# Editing a minibinder against a pyrophosphokinase

The target is 2-amino-4-hydroxy-6-hydroxymethyldihydropteridine pyrophosphokinase from Lentisphaerota.

Target sequence: MTHTPNRVALGLGANLGDPPATFMRAVELLAAGGFEKAVLSPLYQTVPVECEPGAPPFCNAALTGDWPGGIAALLDLCQAIERQLGRPAAHLSRESRPIDIDILLAGERVVSSPRLRLPHPRLRRRLFVLIPLRDIAPDWPVPPGRQTVAALCERLLRRTPAPGAVIQPWPATRPPQDAASPPMA

Starting binder, the first parent: MKQLKLYFEYYLEYMREEIEEFSKLINKAIKAGNEKEVKRLMELSKQDIEEISNDYLGWMIEKLKKEEQ

Predicted starting complex, target first:
Amino acid sequence: MTHTPNRVALGLGANLGDPPATFMRAVELLAAGGFEKAVLSPLYQTVPVECEPGAPPFCNAALTGDWPGGIAALLDLCQAIERQLGRPAAHLSRESRPIDIDILLAGERVVSSPRLRLPHPRLRRRLFVLIPLRDIAPDWPVPPGRQTVAALCERLLRRTPAPGAVIQPWPATRPPQDAASPPMA
Amino acid sequence: MKQLKLYFEYYLEYMREEIEEFSKLINKAIKAGNEKEVKRLMELSKQDIEEISNDYLGWMIEKLKKEEQ
Repeated sequence: MTHTPNRVALGLGANLGDPPATFMRAVELLAAGGFEKAVLSPLYQTVPVECEPGAPPFCNAALTGDWPGGIAALLDLCQAIERQLGRPAAHLSRESRPIDIDILLAGERVVSSPRLRLPHPRLRRRLFVLIPLRDIAPDWPVPPGRQTVAALCERLLRRTPAPGAVIQPWPATRPPQDAASPPMA
Repeated sequence: MKQLKLYFEYYLEYMREEIEEFSKLINKAIKAGNEKEVKRLMELSKQDIEEISNDYLGWMIEKLKKEEQ
């Protein structure tokens, strides 16, 4: 491809409230900030890693779209959205994540700066990133090199026994995780 | 040239991490006495490391040719 690949990939994660609704709010805020042609992947339920026992399951998704601005501006926008949507009504749980937004890929660029590394340094080792990203961008070459998201996902799956134990589709009827049981004071 | 150095440093870090991860998996299988899993992981490690190396080196050689033009 001869032109700036404006295409970017983001990883979304949340385990507080209603993650599908939170993700839709994030997409709206990204669009308001100039993010174009957003495609949100299917959502997944994943086992919380290194969280307190009893933490609710994570919801993960991938999002692709076009970002015509600079990558630093995209990072600023993502961080502003995290702050805006992470402003709970005085909730104190540190194990709960209202939303995390990670920049995974920006075209075929390789970036290493204090603020940002692209591709995301843990992308190749995270099924909760690779599986939803494969759903919407299986052929995206992940630099350095030409191996695609699908190829990386398959490689990680080959070394992962029982992947269904750690990642499953998000259930369509799951109620909001904080709707019926307020946190203990 | 700085971009090429960045690519190579990324490749070296990636390969180091892959070797370390397979070493951990293989050692765990050895401690469990699971000889089938040890063999499977050794064969998978050879395949994955070779695929990564060939992909990166081919890609970097192509980048070098474009810089000559």

All structures and binding effects here are predicted by computation, not measured.

## Step 1: Y56L

Problem: Binder Tyr56, in helix 2, rests against target Pro144. What does leucine do here?

Solution: Predicted binding is unchanged, and the parent stays. Leu56 touches Pro144 and Gly145, suggesting that this loop contact needs no aromatic ring.

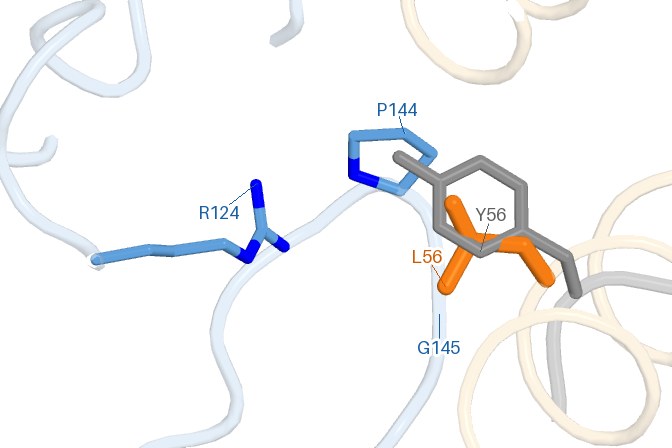
Y56L near target Pro144 and Gly145, with the old side chain gray, the new one orange and target residues blue. Here and below, any dashes link polar atoms that lie close in one sampled model; the text counts only contacts that most of the models share.

## Step 2: L6Q and E21D

Problem: In binder helix 1, Leu6 lies against target Val110, Val111 and Ser112, while Glu21 grazes Arg125 and Arg159. How do glutamine and aspartate fare?

Solution: The prediction is about level, so neither is kept. Gln6 only brushes Ser112, while Asp21 forms salt bridges with both arginines. Loss and gain may cancel.

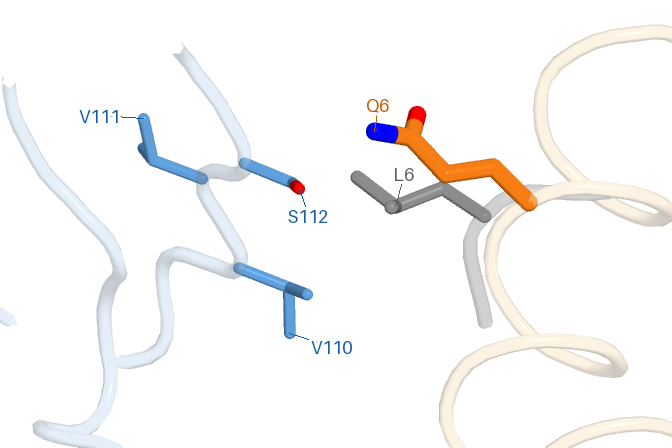
L6Q beside target Val110, Val111 and Ser112.

## Step 3: W59Q

Problem: Binder Trp59, in helix 2, covers target Pro144, Gly145 and Arg146. What follows from glutamine?

Solution: Predicted binding is essentially unchanged, and the parent stays. Gln59 touches only Arg146, but binder Tyr56 now reaches Gly145, perhaps compensating.

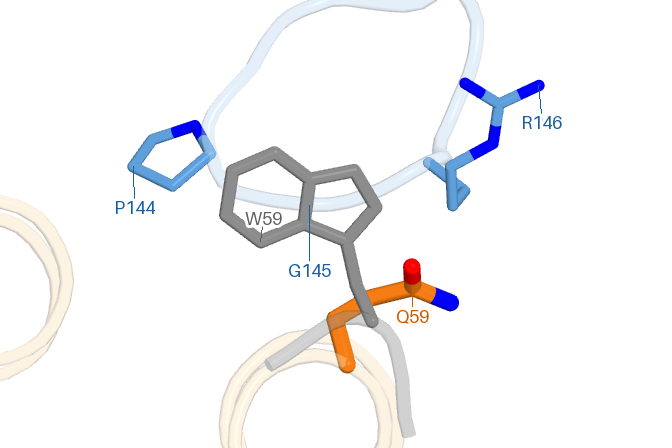
W59Q beside target Pro144, Gly145 and Arg146.

## Step 4: Q3R and L44F

Problem: Binder Gln3, in helix 1, hydrogen-bonds to target Val110's backbone. Leu44, in helix 2, leans on target Arg158 and Arg159. What do arginine and phenylalanine bring?

Solution: The pair is predicted to diminish binding and is dropped. Arg3 finds no stable partner. Phe44 touches both arginines, but binder Asp48 loses its salt bridges to them, a possible cause.

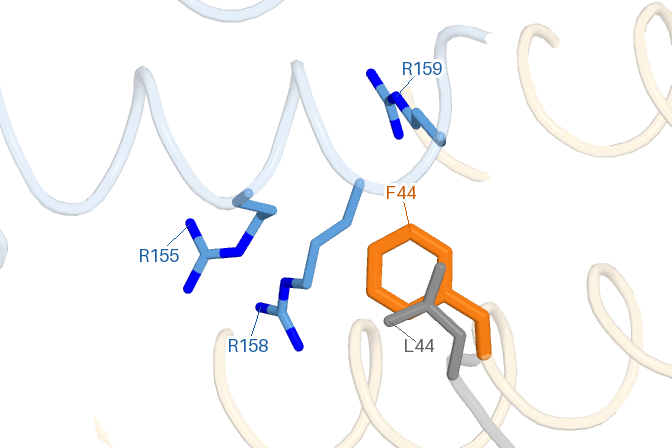
L44F near target Arg158 and Arg159.

## Step 5: D55N and W59F

Problem: Binder Asp55, in helix 2, hydrogen-bonds to the backbone of target Arg146 and Gln147, and Trp59 covers the same loop. How do asparagine and phenylalanine compare?

Solution: They come out behind in the prediction and are discarded. Phe59 keeps tryptophan's contacts, but Asn55 loses the Gln147 hydrogen bond, which may loosen the hold on this loop.

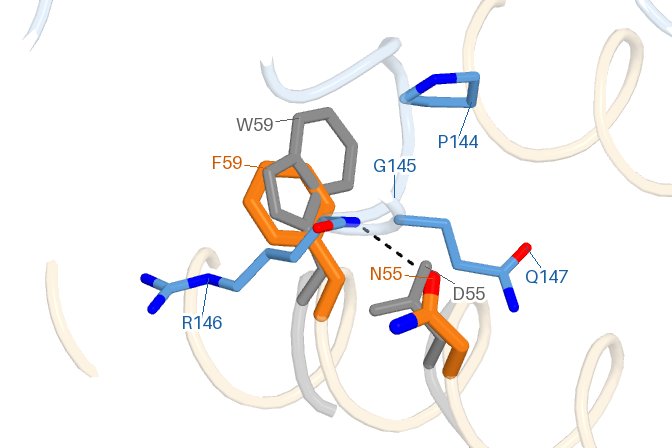
D55N and W59F along target Pro144 to Gln147.

## Step 6: D48E and Y56Q

Problem: Binder Asp48, in helix 2, forms salt bridges with target Arg155, Arg158 and Arg159, and Tyr56 meets Pro144. What happens with glutamate and glutamine?

Solution: Predicted binding holds about steady, and the parent stays. Glu48 bridges only to Arg159, while Gln56 adds a hydrogen bond to Pro144's backbone, possibly an even trade.

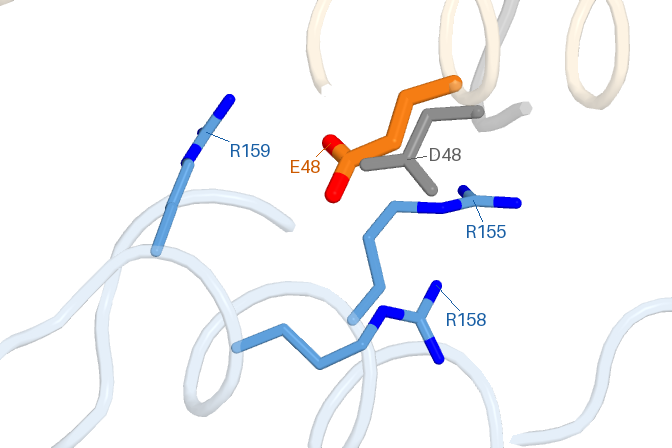
D48E facing target Arg155, Arg158 and Arg159.

## Step 7: L6Y and E62R

Problem: Binder Leu6 contacts target Val110 to Ser112, and Glu62, in helix 2, pairs with target Arg146. What do tyrosine and arginine do?

Solution: Predicted binding is reduced, so both are dropped. Tyr6 misses Val111, and Arg62, now sharing Arg146's charge, has no lasting contact. Either loss could matter.

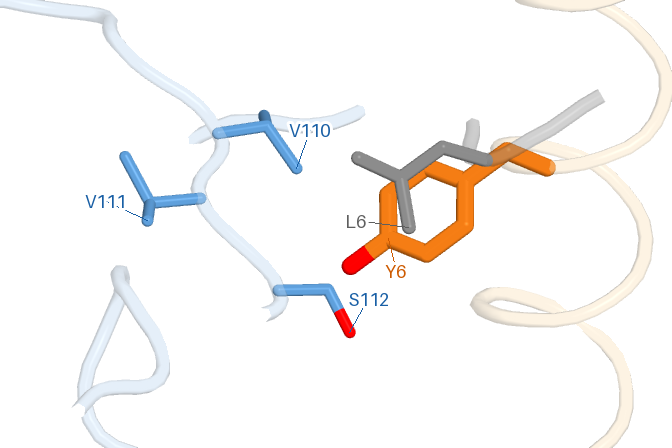
L6Y beside target Val110, Val111 and Ser112.

## Step 8: E18K

Problem: Binder Glu18, in helix 1, forms salt bridges with target Arg125 and Arg159. What does lysine change?

Solution: It is predicted to diminish binding sharply and is discarded. The binder can no longer be placed reliably, probably because a positive charge between these arginines turns attraction into repulsion.

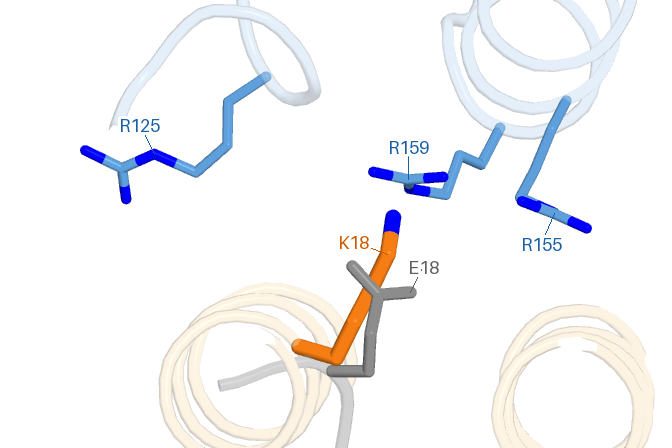
E18K near target Arg125 and Arg159.

## Step 9: E18R and E62H

Problem: Binder Glu18 pairs with target Arg125 and Arg159, and Glu62 with Arg146. How do arginine and histidine fare?

Solution: The variant comes out far behind in the prediction, and the parent stays. Its placement is uncertain. Step 8 suggests that a positive residue 18 could suffice to explain this.

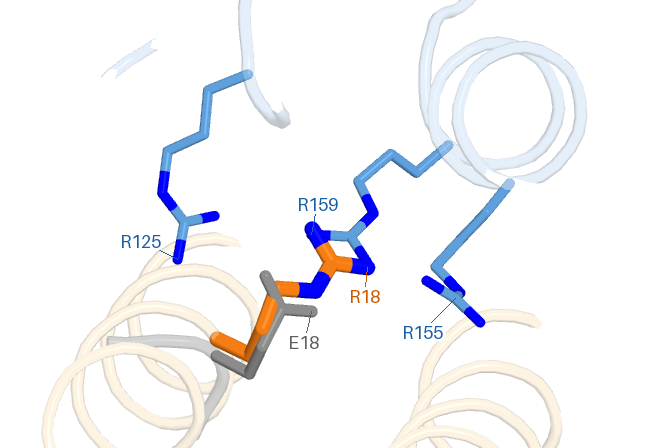
E18R, overlaid on the parent's pose, near target Arg125 and Arg159.

## Step 10: L25W and L44Q

Problem: Binder Leu25, in helix 1, skims target Arg159, while Leu44 touches Arg158 and Arg159. What follows from tryptophan and glutamine?

Solution: Predicted binding is reduced, and neither is kept. Trp25 settles against Arg159, but Gln44 leaves Arg158. Leucine may better suit that arginine's hydrocarbon stem, though the edits cannot be separated.

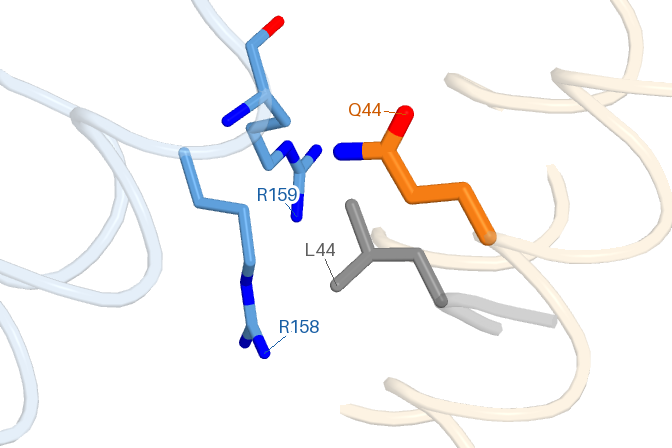
L44Q near target Arg158 and Arg159.

## Step 11: E17N

Problem: Binder Glu17, in helix 1, forms a salt bridge with target Arg125. What does neutral asparagine do?

Solution: E17N is predicted to boost binding, and this variant becomes the parent. Asn17 rests against Arg125 without a salt bridge. The contacts do not explain the gain.

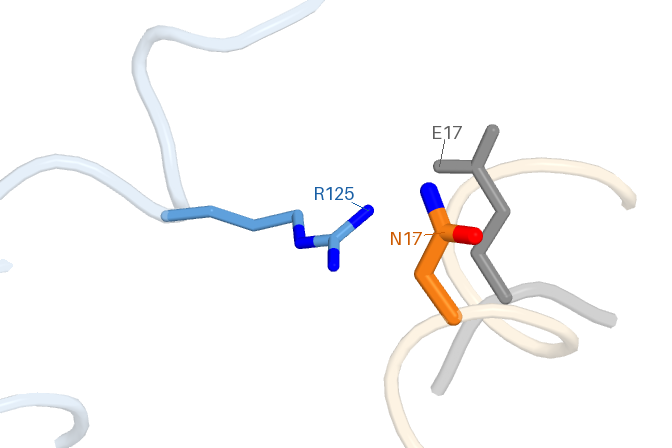
E17N beside target Arg125.

## Step 12: Y7D and D55H

Problem: Binder Tyr7, in helix 1, touches target Val110, and Asp55 holds the loop from Gly145 to Gln147. How do aspartate and histidine compare?

Solution: Predicted binding is greatly reduced, so both are dropped. Asp7 trades Val110 for Pro144, and His55 keeps the backbone hydrogen bonds but leaves Gly145. Lost nonpolar contact may contribute, as may binder Asp48's broken bridge to Arg155.

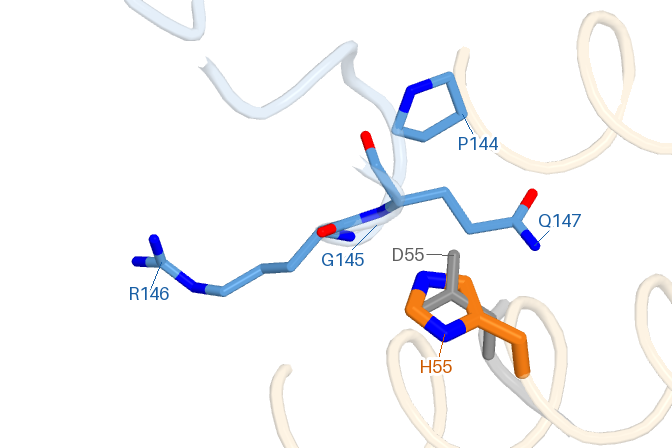
D55H beside target Gly145, Arg146 and Gln147.

## Step 13: N17D and W59F

Problem: Binder Asn17 touches target Arg125, and Trp59 spans Pro144 to Arg146. What do aspartate and phenylalanine bring?

Solution: The pair comes out behind in the prediction, and the parent stays. Both new residues keep the old partners, so the contacts offer no clear reason.

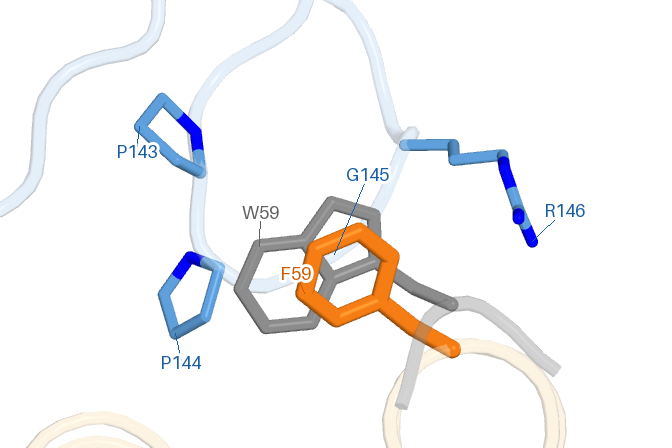
W59F along target Pro143 to Arg146.

## Step 14: Y10F and N17D

Problem: Binder Tyr10, in helix 1, touches target Val110, Pro119 and Pro144 and hydrogen-bonds to Pro119's backbone. Asn17 meets Arg125. What happens with phenylalanine and aspartate?

Solution: Predicted binding is improved, and both enter the new parent. Asp17 stays against Arg125. Phe10 gives up the hydrogen bond but also reaches Ser112, Arg117 and Leu118. Without the hydroxyl, the ring may fit this largely nonpolar patch better, though neither edit is tested alone.

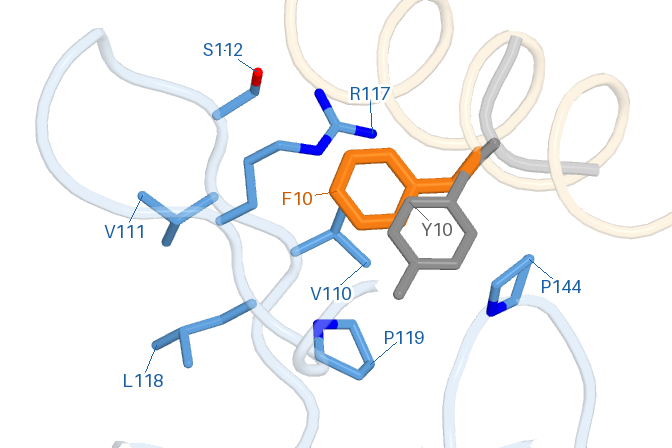
Y10F among target Val110, Ser112, Arg117, Leu118, Pro119 and Pro144.

## Step 15: R40D and L44D

Problem: Binder Arg40, in helix 2, hydrogen-bonds to the backbone of target Arg158, which Leu44 also touches. How does aspartate fare at both positions?

Solution: The variant falls far behind in the prediction and is discarded. Neither aspartate holds a target contact. They are probably too short, and cannot supply the hydrogen-bond donor or nonpolar surface they replace.

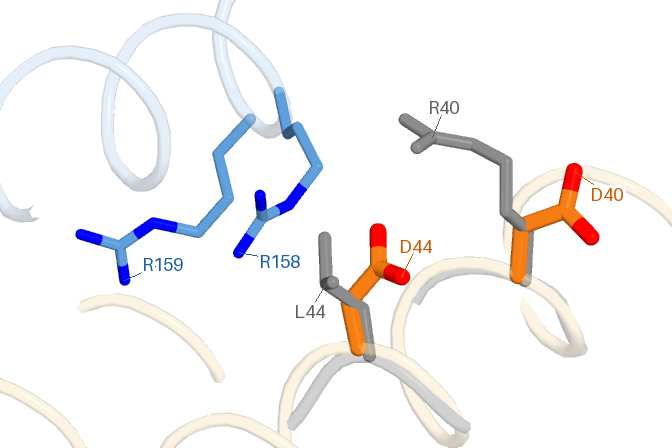
R40D and L44D near target Arg158 and Arg159.

## Step 16: L44R

Problem: Binder Leu44 leans on target Arg158. What does arginine do in its place?

Solution: L44R is predicted to diminish binding greatly, and the parent stays. Arg44 brings its charge close to Arg158, which loses its salt bridge with binder Asp48. Repulsion is a likely cause.

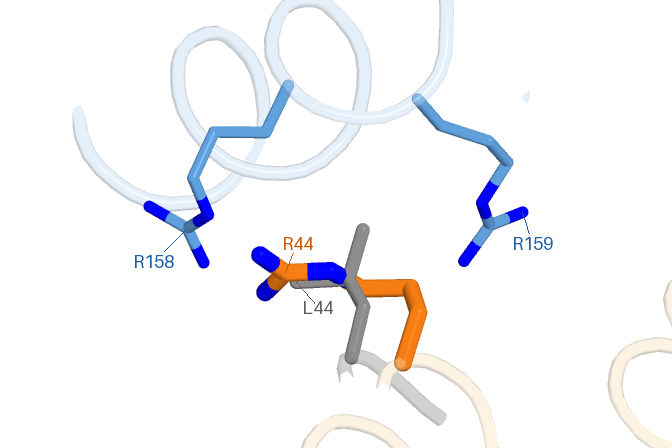
L44R facing target Arg158 and Arg159.

## Step 17: E21D and D48E

Problem: Binder Glu21 grazes target Arg159, and Asp48 pairs with Arg155, Arg158 and Arg159. What follows from swapping the two acids?

Solution: The swap comes out ahead in the prediction and is kept. Glu48 retains those salt bridges, while Asp21 and neighboring binder Glu20 gain bridges to Arg125, plausibly the benefit. Each edit appeared earlier in a neutral pair, so context seems to matter.

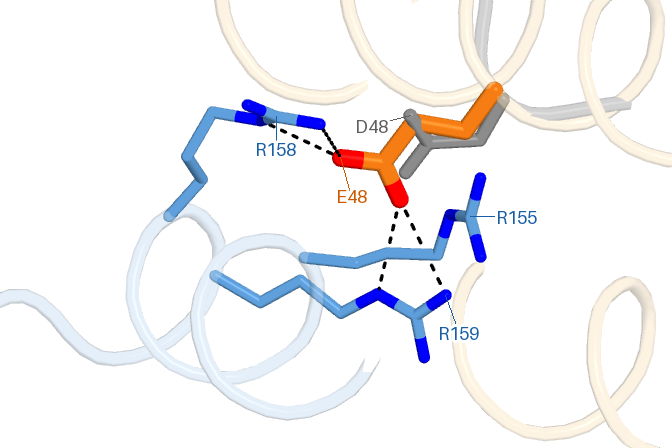
D48E facing target Arg155, Arg158 and Arg159.

## What this target wants

The best design carries Y10F, E17D, E21D and D48E, and its predicted binding is greatly improved over the start.

Final binder: MKQLKLYFEFYLEYMRDEIEDFSKLINKAIKAGNEKEVKRLMELSKQEIEEISNDYLGWMIEKLKKEEQ

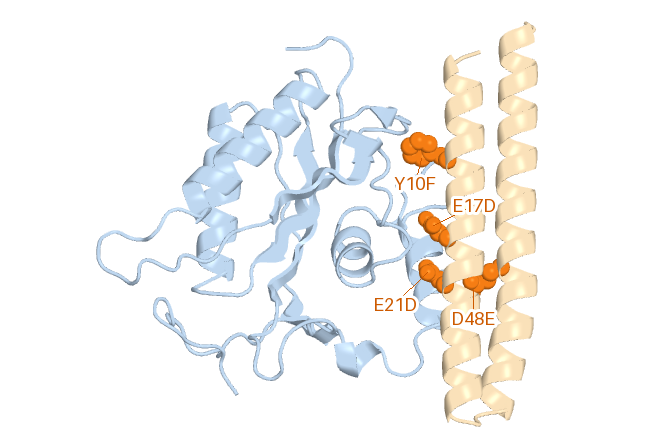
The final complex, with the target pale blue, the binder pale orange and changed side chains as orange spheres.

The predictions favor acids facing this arginine-rich surface. Binder Glu18 pairs with target Arg159, and Glu48 with Arg155, Arg158 and Arg159. Binder Asp17, Glu20 and Asp21 surround Arg125, although neutral asparagine also serves at 17. Binder Glu13 and Glu62 meet Arg117 and Arg146.

They also favor nonpolar contact: binder Phe10 among target Val110, Leu118, Pro119 and Pro144, Tyr7 against Val110, and Leu44 against Arg158 and Arg159. Binder Arg40 and Asp55 supply hydrogen bonds to the target backbone and seem worth keeping, though they are only replaced in paired edits. Position 56 is more tolerant, and 59 accepts glutamine, although both variants with phenylalanine there fall behind.

Above all, the predictions argue against positive charge at binder positions 18 and 44. Added acid is no general remedy either, since the variants with aspartate at 7, or at 40 and 44, come out far behind.